Researcher: The target is a bacterial arsenate reductase, an enzyme that converts arsenate to arsenite. The site is a largely acidic patch of helices and loops, and the binder is a nanobody, numbered sequentially along its chain.

Target sequence: MSNVTIYHNPGCGTSRNTLALIRNAGIDPTIIEYLQTPPSREVLSGLIKHAGLSVRQALREKETLYKELELGKATLTDDQLLDAMEEHPILINRPFVVTPLGVALCRPSELVLDILPEPQQGPFSKEDGEAVIDEQGRRLG

Starting nanobody: QLQLVESGGGLVQAGGSMRLSCAASRNVAYFIMGWHRQAPGKQRELVAKIHKGITDYADSVKGRFTISRDNTKNTVYLQMNSLKVEDTAVYYCAAYNRILREYYWGQGTQVTVSS

Predicted structure:
């Protein structure tokens, strides 16, 4: 039994492709829809730290709310940025994936391959047709 | 660059009513919105605030004043009933960004209650 968790947004193509890559390894992951069931501050901080990111790197800058709350100010502390993500989970970038091998923010989706505990079971293409895994199970990129 | 513009102030008789409006130049749904007032020779004081439908009022205005907001118009209102001479002040709209811990202020609108 593989212990894989994805912090998933089903409206996000990168998140969907990441989930599909997990499933193409024969894994049935725990899916947390973090917009509905947001991680605690402690869990979120742990995800960011174990993924090797700064707190600012975990923010989704493309969100309108990022600009509305003026989160681009360089003087903001990590605690202020975590406050924003805790209050507004849409600001959390996605998808975070946790496995026995590590934690990653899988942008692009194929970064998940570095932490999956099982090999891909067949060829894989993203929803837009981009090939990621060939007929021999080899990573193309 | 959030701009706040108050309107609706003026002269009113004691016992009367007045409605103040505060138009925001952009989306303020995520801010704590409020009204403050400053009477001559006094410090600015909070009158009312609203955040996600939860309201809070100064004791001196409870039961007489009502704060509300219309997010589709980016507008906050203060309905003032049973006005007293002591309510005479410049009334300021305020938006508070909890993340930045910063206030944005309007220019103020004069409310004068005559006996």
């Amino acid at each position: 039994m593989s212990n894989v968790t994805i912090y998933h947004n089903p409206g996000c193509g990168t998140s969907r492709n990441t989930l599909a890559l997990i499933r193409n390894a024969g894994i049935d992951p725990t899916i947390i829809e973090y917009l509905q069931t947001p991680p605690s501050r402690e869990v979120l901080s742990g995800l960011i730290k174990h993924a090797g990111l700064s707190v600012r790197q975990a923010l989704r800058e493309k969100e309108t709310l990022y600009k509305e709350l003026e989160l681009g100010k360089a003087t903001l502390t990590d605690d202020q940025l975590l406050d924003a993500m805790e209050e507004h989970p849409i600001l959390i970038n996605r998808p975070f994936v946790v496995t026995p091998l590590g934690v990653a923010l899988c942008r692009p989706s194929e970064l998940v391959l570095d932490i999956l505990p099982e090999p891909q079971q067949g060829p894989f293409s993203k929803e837009d047709g981009e090939a990621v895994i060939d007929e021999q199970g080899r990573r193309l990129g | 660059q959030l701009q706040l513009v108050e309107s609706g102030g003026g002269l009113v008789q004691a016992g009367g009513s007045m409605r103040l409006s505060c138009a925001a130049s952009r989306n303020v749904a995520y801010f704590i919105m409020g009204w403050h007032r400053q009477a001559p020779g006094k410090q600015r004081e909070l009158v009312a605030k609203i955040h996600k439908g939860i309201t809070d009022y100064a004791d001196s205005v409870k039961g007489r004043f009502t704060i509300s907001r219309d997010n589709t118009k980016n507008t906050v209102y203060l309905q003032m009933n049973s006005l007293k001479v002591e309510d005479t002040a410049v009334y300021y709209c305020a938006a508070y960004n909890r993340i930045l811990r910063e206030y944005y202020w309007g220019q103020g609108t004069q409310v004068t209650v005559s006996s």

How do they meet?

Modeller: Every structure and outcome here is computed, with no experimental measurement behind it. The site runs from target Leu65 to His88, and all the binder positions we discuss lie outside that range. The target's Glu68, Glu70, Asp83 and Glu87 sit among hydrophobic residues such as Leu69, Leu76 and Ala84. The binder's CDR1 loop lies by Glu68, CDR2 reaches Glu87, and CDR3 covers much of the rest.

Researcher: The first design combines His51Arg and Lys52Asn in CDR2 with Leu100Asn in CDR3. His51 grazes target Glu87, Lys52 forms a salt bridge with it, and Leu100 rests against Glu70, Lys73 and Leu76. Would these substitutions help or hurt?

Modeller: Hurt, by prediction, so the starting design stays. No reliable pose emerges. Losing a salt bridge and a hydrophobic side chain could both matter, but their effects cannot be separated.

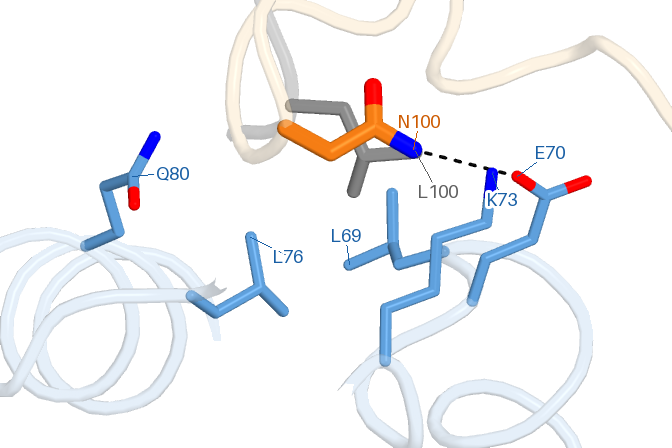
Leu100Asn near target Glu70, Lys73 and Leu76, with the old side chain gray, the new one orange and target residues blue. The close-ups each come from a single predicted structure, whose polar contacts are dashed; a bond that most other predictions lack is treated as absent in the text.

Researcher: Take Leu100Val alone, replacing that same leucine against target Glu70, Lys73 and Leu76. Better, worse or a tie?

Modeller: Far better in the prediction, and it becomes the best design so far. Valine keeps those neighbours, while binder Asn97 gains a hydrogen bond to Glu70 and Ile99 loses touch with Leu71. The shorter, branched side chain may let CDR3 settle more comfortably.

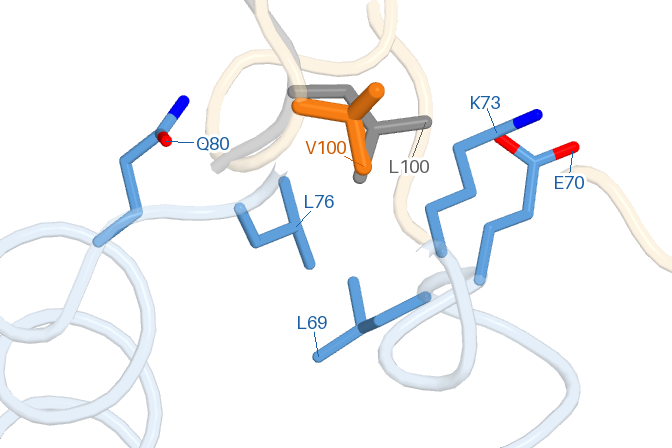
Leu100Val beside target Glu70, Lys73 and Leu76.

Researcher: Now add Asn27Tyr and Phe31Ala in CDR1 and Ile99Tyr in CDR3. Asn27 hydrogen-bonds to target Glu68, and Phe31 brushes Glu68 and Glu70. Ile99 touches Ala84 and bonds to Gln80 through its own backbone. A gain or a loss?

Modeller: A predicted loss. Tyr99 fits against Leu69, Asp83, Ala84 and Glu87 and hydrogen-bonds to Glu87 and His88. However, Tyr27 meets Leu65 and Glu68 without the old hydrogen bond, and Ala31 has no steady contact. Binder Tyr30 also leaves Leu65 and His88, and Asn97 releases Glu70. Disruption of CDR1 may outweigh the new contacts, though no substitution is isolated.

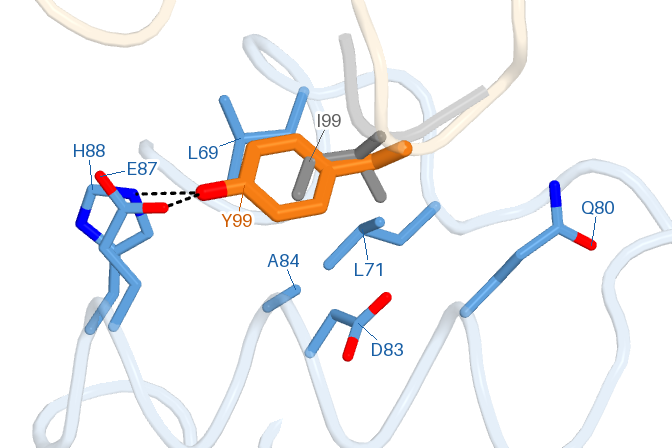
Ile99Tyr among target Leu69, Asp83, Ala84, Glu87 and His88.

Researcher: Does Ile99Thr alone, changing the side chain that touches target Ala84, compromise recognition?

Modeller: Yes, predicted recognition suffers. The backbone bond to Gln80 survives, but the Ala84 contact goes. Threonine is probably too small and polar for this spot.

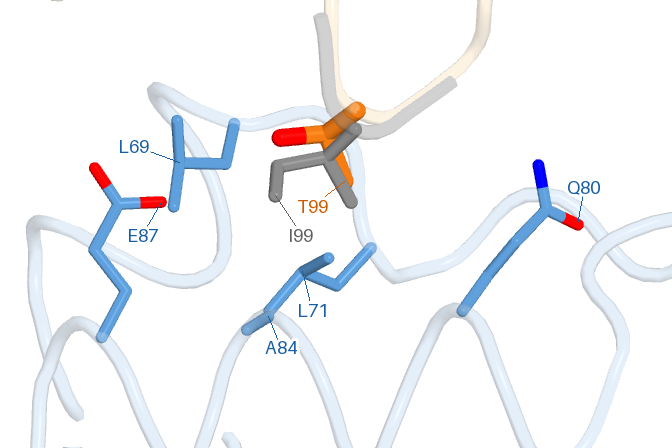
Ile99Thr near target Leu69, Gln80 and Ala84.

Researcher: Consider His51Tyr, Ile54Arg and Val100Leu. In CDR2, His51 and Ile54 have no lasting contact, while Val100 lies against target Glu70, Lys73 and Leu76. Is binding gained or reduced?

Modeller: Reduced, as modelled. Tyr51 hydrogen-bonds to Glu87 and Arg54 finds no partner. Leu100 keeps valine's neighbours, while Ile99 regains Leu71 and Asn97 loses its bond to Glu70. The return to leucine is the likeliest cause, since it undoes a large improvement.

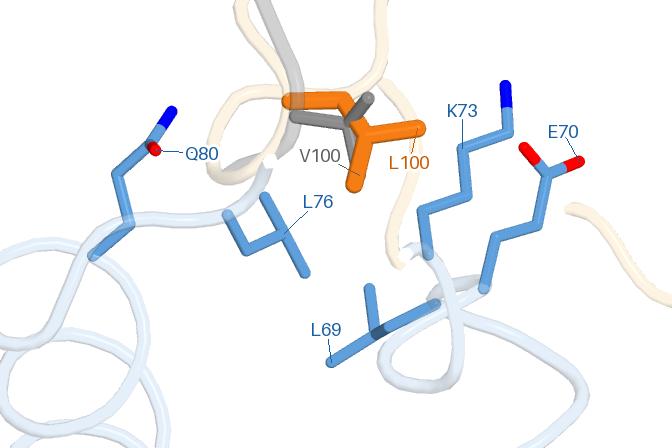
Val100Leu beside target Glu70, Lys73 and Leu76.

Researcher: Binder Asn27 hydrogen-bonds to target Glu68. In CDR3, Asn97 bonds to Glu70 and the Leu69 backbone, and Arg98 pairs with Glu87. Would Asn27Asp, Asn97Thr and Arg98Lys together help or hurt?

Modeller: Hurt badly, the prediction says, with no dependable pose. Aspartate might repel Glu68, and threonine might not reach asparagine's partners, but the blame cannot be divided.

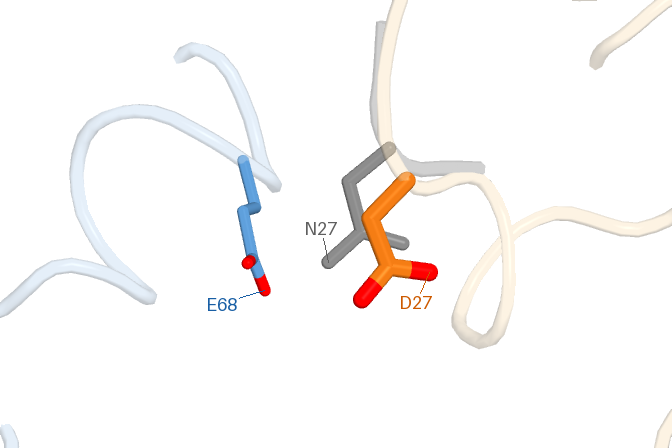
Asn27Asp next to target Glu68.

Researcher: How would you tag Asn97Val by itself, replacing the amide that bonds to target Glu70 and the Leu69 backbone: better, worse or tie?

Modeller: Far worse, as computed, and the binder cannot be placed with confidence. Valine's side chain cannot form hydrogen bonds, which suggests that Asn97 is a polar anchor for CDR3.

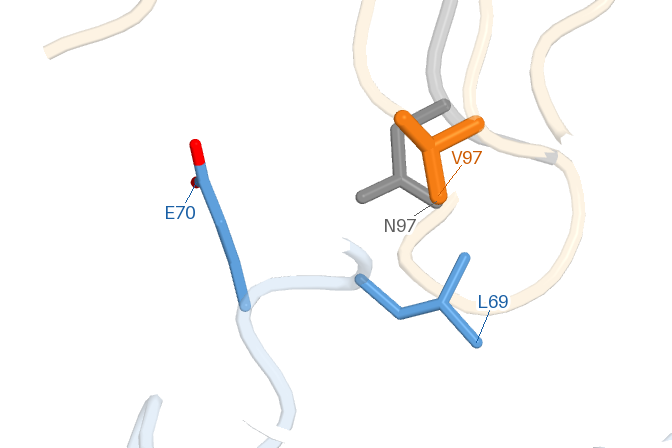
Asn97Val beside target Leu69 and Glu70.

Researcher: The best design so far still carries only Val100. Its Ile99 touches target Ala84, with a backbone bond to Gln80. Is Ile99Phe a gain or a loss, in your view?

Modeller: A predicted gain, and Phe99 is carried forward with Val100. It keeps the Gln80 bond and spreads across Leu69, Asp83, Ala84, Glu87 and His88. The Val100 backbone now bonds to Gln80 too, although Asn97 lets go of Glu70. The ring seems to fill space that isoleucine leaves open.

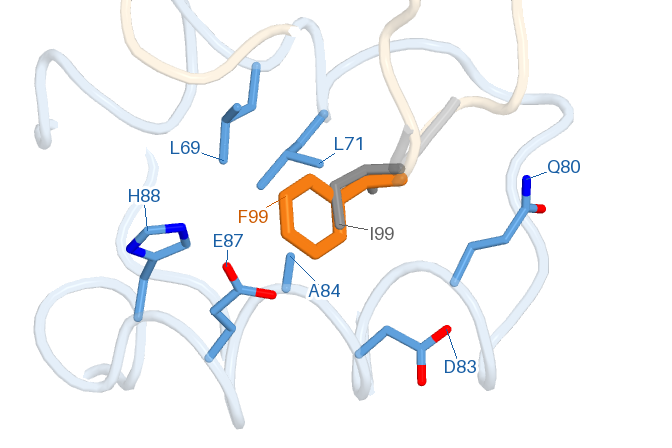
Ile99Phe among target Leu69, Gln80, Asp83, Ala84, Glu87 and His88.

Researcher: Binder Lys52 has a salt bridge to target Glu87. Does Lys52Arg compromise recognition?

Modeller: No, predicted recognition is about the same, so lysine stays. Arginine makes the same bridge, and either positive side chain appears to serve.

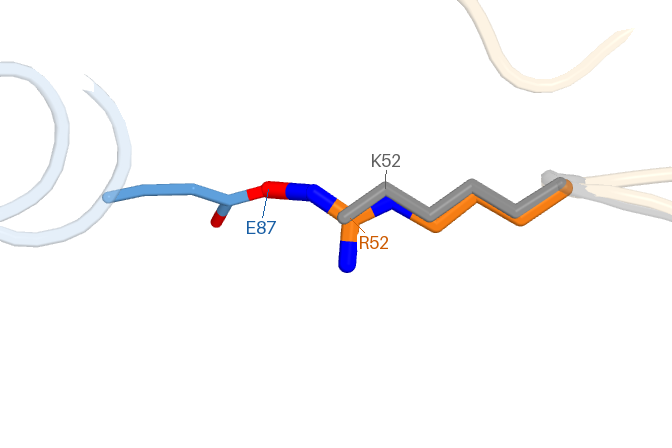
Lys52Arg next to target Glu87.

Researcher: Binder Ile54 makes no stable contact with the target. Is binding gained or reduced with Ile54Arg alone?

Modeller: Neither; computed binding is essentially unchanged, and isoleucine stays. Arginine finds no partner either. Extra positive charge seems to offer little when it sits away from the target's acids.

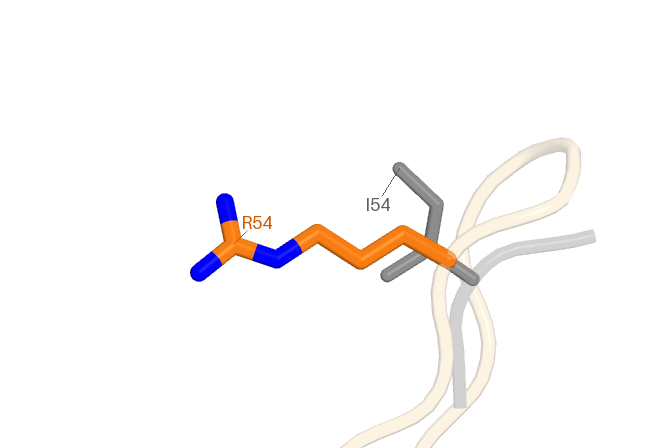
Ile54Arg, with no target residue near enough to draw.

Researcher: Next come Arg26Lys, Phe99Asp and Arg101Leu. Arg26 in CDR1 bonds to the target's Glu68 backbone and pairs with Glu70. Phe99 covers the patch around Leu69 and Ala84, and Arg101 in CDR3 touches Gln80 and pairs with Asp83. Help or hurt?

Modeller: They are predicted to hurt greatly, leaving no trustworthy pose. Aspartate would put a negative charge near Asp83 and Glu87 just as leucine removes a salt bridge. That is a plausible explanation, but the individual costs are unknown.

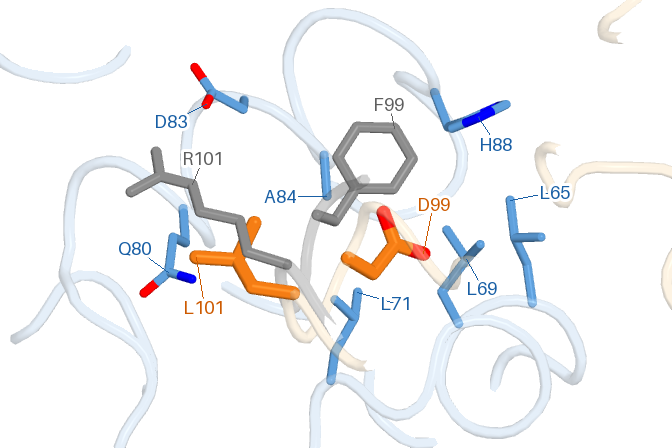
Phe99Asp and Arg101Leu laid onto the earlier design's pose, near target Leu69, Gln80, Asp83 and Ala84.

Researcher: Phe99Ala alone replaces the ring lying against target Leu69, Asp83, Ala84, Glu87 and His88. Better, worse or a tie?

Modeller: Worse, in the model. Alanine touches only Leu69. Asn97 regains Glu70, but Val100 loses its bond to Gln80 and Arg101 its bridge to Asp83. The ring may therefore hold its CDR3 neighbours in place as well as supplying contacts itself.

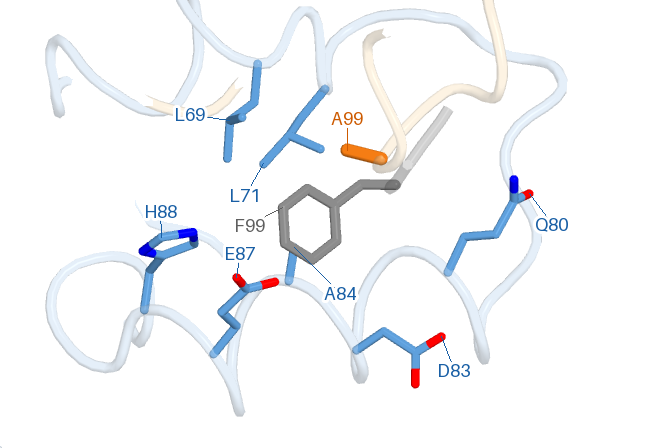
Phe99Ala near target Leu69, Gln80, Asp83 and Ala84.

Researcher: Binder Arg26 bonds to the backbone of target Glu68 and forms a salt bridge with Glu70. Is Arg26Tyr a gain or a loss?

Modeller: A loss is expected. Tyrosine merely leans on Glu68, while binder Asn27 loses its hold on that residue and Val100 its bond to Gln80. A neutral ring cannot replace the charge pairing, which probably helps position CDR1.

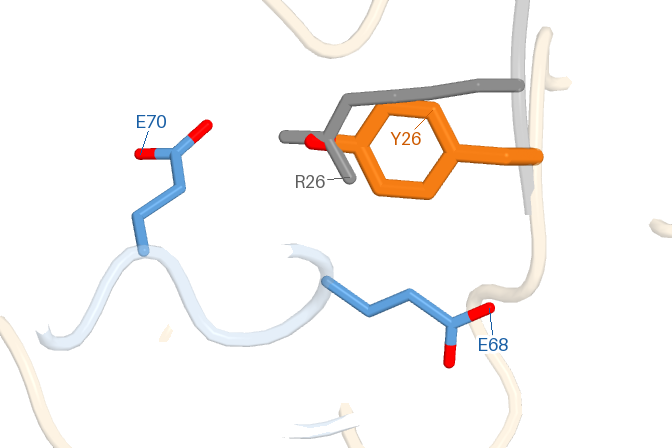
Arg26Tyr beside target Glu68 and Glu70.

Researcher: Phe99His puts a different ring where phenylalanine meets target Leu69, Asp83, Ala84, Glu87 and His88. Does it compromise recognition?

Modeller: Yes, modelled recognition weakens. Histidine keeps Leu69, Ala84 and the Gln80 bond, and hydrogen-bonds to Glu87, but covers less of the patch. As with alanine, Asn97 regains Glu70 while the Val100 bond to Gln80 and the Arg101 bridge to Asp83 disappear. Broad nonpolar contact seems worth more here than an added hydrogen bond.

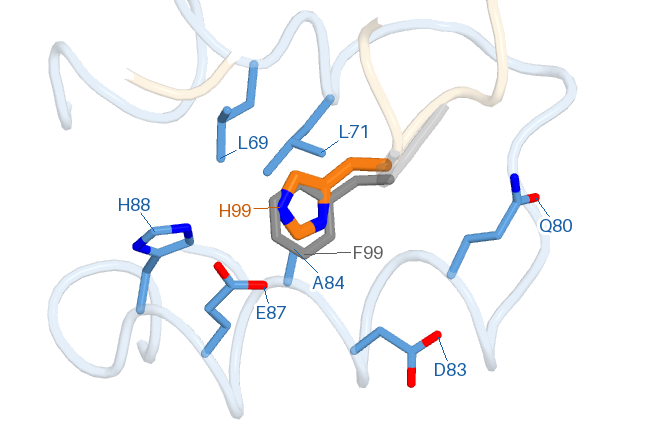
Phe99His among target Leu69, Gln80, Ala84 and Glu87.

Researcher: Tyr104 in CDR3 lies against target Glu70 and hydrogen-bonds to it. Is binding gained or reduced with Tyr104Arg?

Modeller: Neither, by prediction, so tyrosine stays. Arginine forms a salt bridge with Glu70, apparently an even trade for what tyrosine provides.

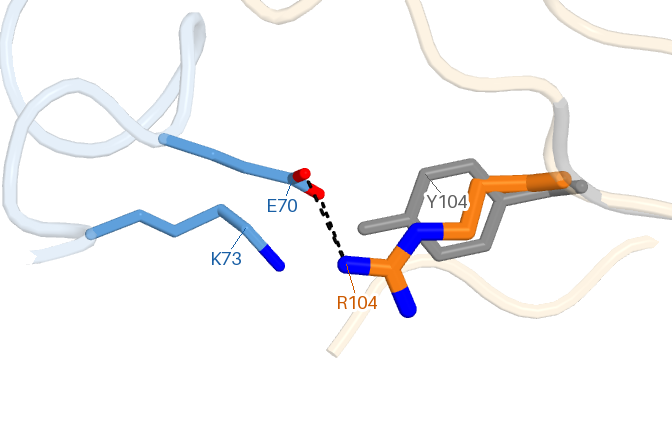
Tyr104Arg near target Glu70 and Lys73.

Researcher: Binder Phe31 skims target Glu68, Asn97 bonds to the Leu69 backbone, and Phe99 occupies the patch around Ala84. Would Phe31Lys, Asn97Met and Phe99Val help or hurt?

Modeller: Hurt severely, as computed, with no convincing pose to inspect. Other substitutions at 97 and 99 are harmful on their own, so losing the amide and the ring probably contributes. The effect of Lys31 is unknown.

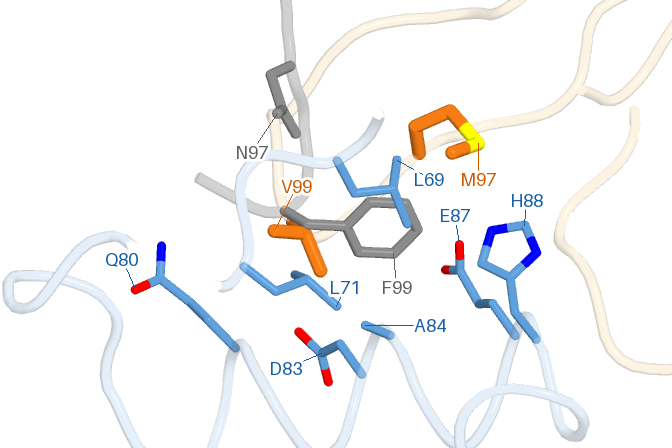
Phe99Val and Asn97Met near target Leu69, Gln80, Ala84 and His88.

Researcher: Take Phe31Tyr and Ile32Asp in CDR1 with His51Tyr in CDR2. Phe31 only brushes target Glu68, and neither Ile32 nor His51 has a steady contact. Better, worse or a tie?

Modeller: Better in the prediction, making this the best design so far. Tyr31 rests on Glu68 and hydrogen-bonds to its backbone, while Tyr51 rests on Glu87 and bonds to it. Asp32 has no stable partner on the target. Binder Tyr30 loses contact with Leu69, and Arg98 its bridge to Glu87. The new hydroxyls may secure both sides of the site, but no substitution can be credited alone.

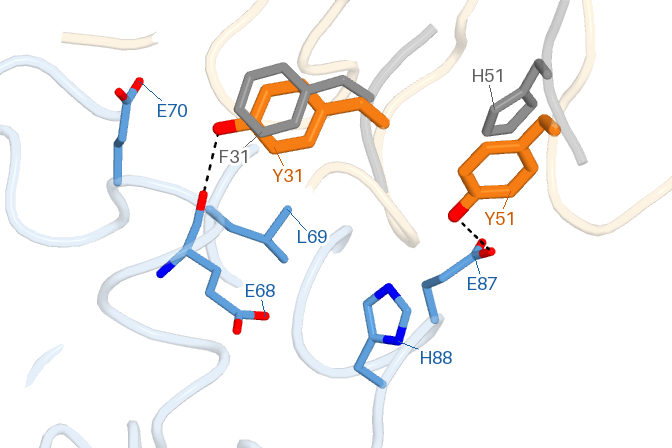
Phe31Tyr and His51Tyr with target Glu68, Leu69, Glu70, Glu87 and His88.

Researcher: Which design is best overall?

Modeller: That one, which carries Phe31Tyr, Ile32Asp, His51Tyr, Ile99Phe and Leu100Val. It is predicted to be far better than the start, with moderate confidence in the interface.

Final nanobody: QLQLVESGGGLVQAGGSMRLSCAASRNVAYYDMGWHRQAPGKQRELVAKIYKGITDYADSVKGRFTISRDNTKNTVYLQMNSLKVEDTAVYYCAAYNRFVREYYWGQGTQVTVSS

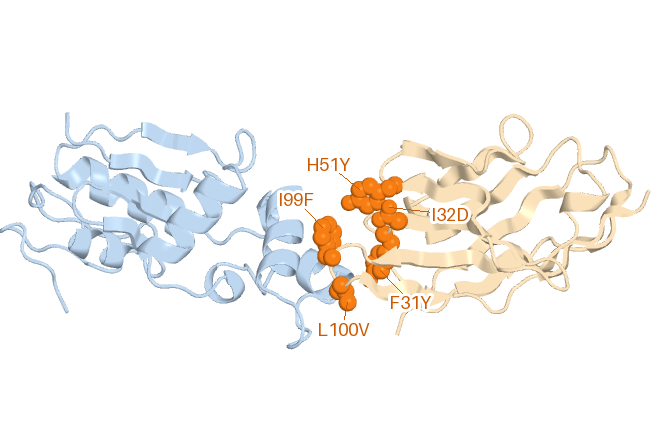
The final complex, with the target pale blue, the binder pale orange and side chains that differ from the start as orange spheres.

Researcher: What does this target want from a binder?

Modeller: The predictions favor a closely fitted CDR3. That means asparagine at 97 bonding to the target's Leu69 backbone, a large nonpolar ring at 99 over Leu69 and Ala84, and compact valine at 100 against Glu70, Lys73 and Leu76. Single substitutions support each choice.

Around that core, they favor positive charges and hydrogen-bond donors that reach the target's acids. Binder Arg26, paired with Glu70, has the clearest support. Position 52 accepts lysine or arginine against Glu87, and 104 accepts tyrosine or arginine against Glu70. Asn27 and Tyr31 at Glu68, Tyr51 at Glu87, and Arg101 at Asp83 fit the pattern, though their evidence comes from combined substitutions.

The predictions argue against small or polar side chains at 99, leucine at 100, and giving up Asn97 or Arg26. They show no benefit from positive charge at 54, where it has no target residue to pair with.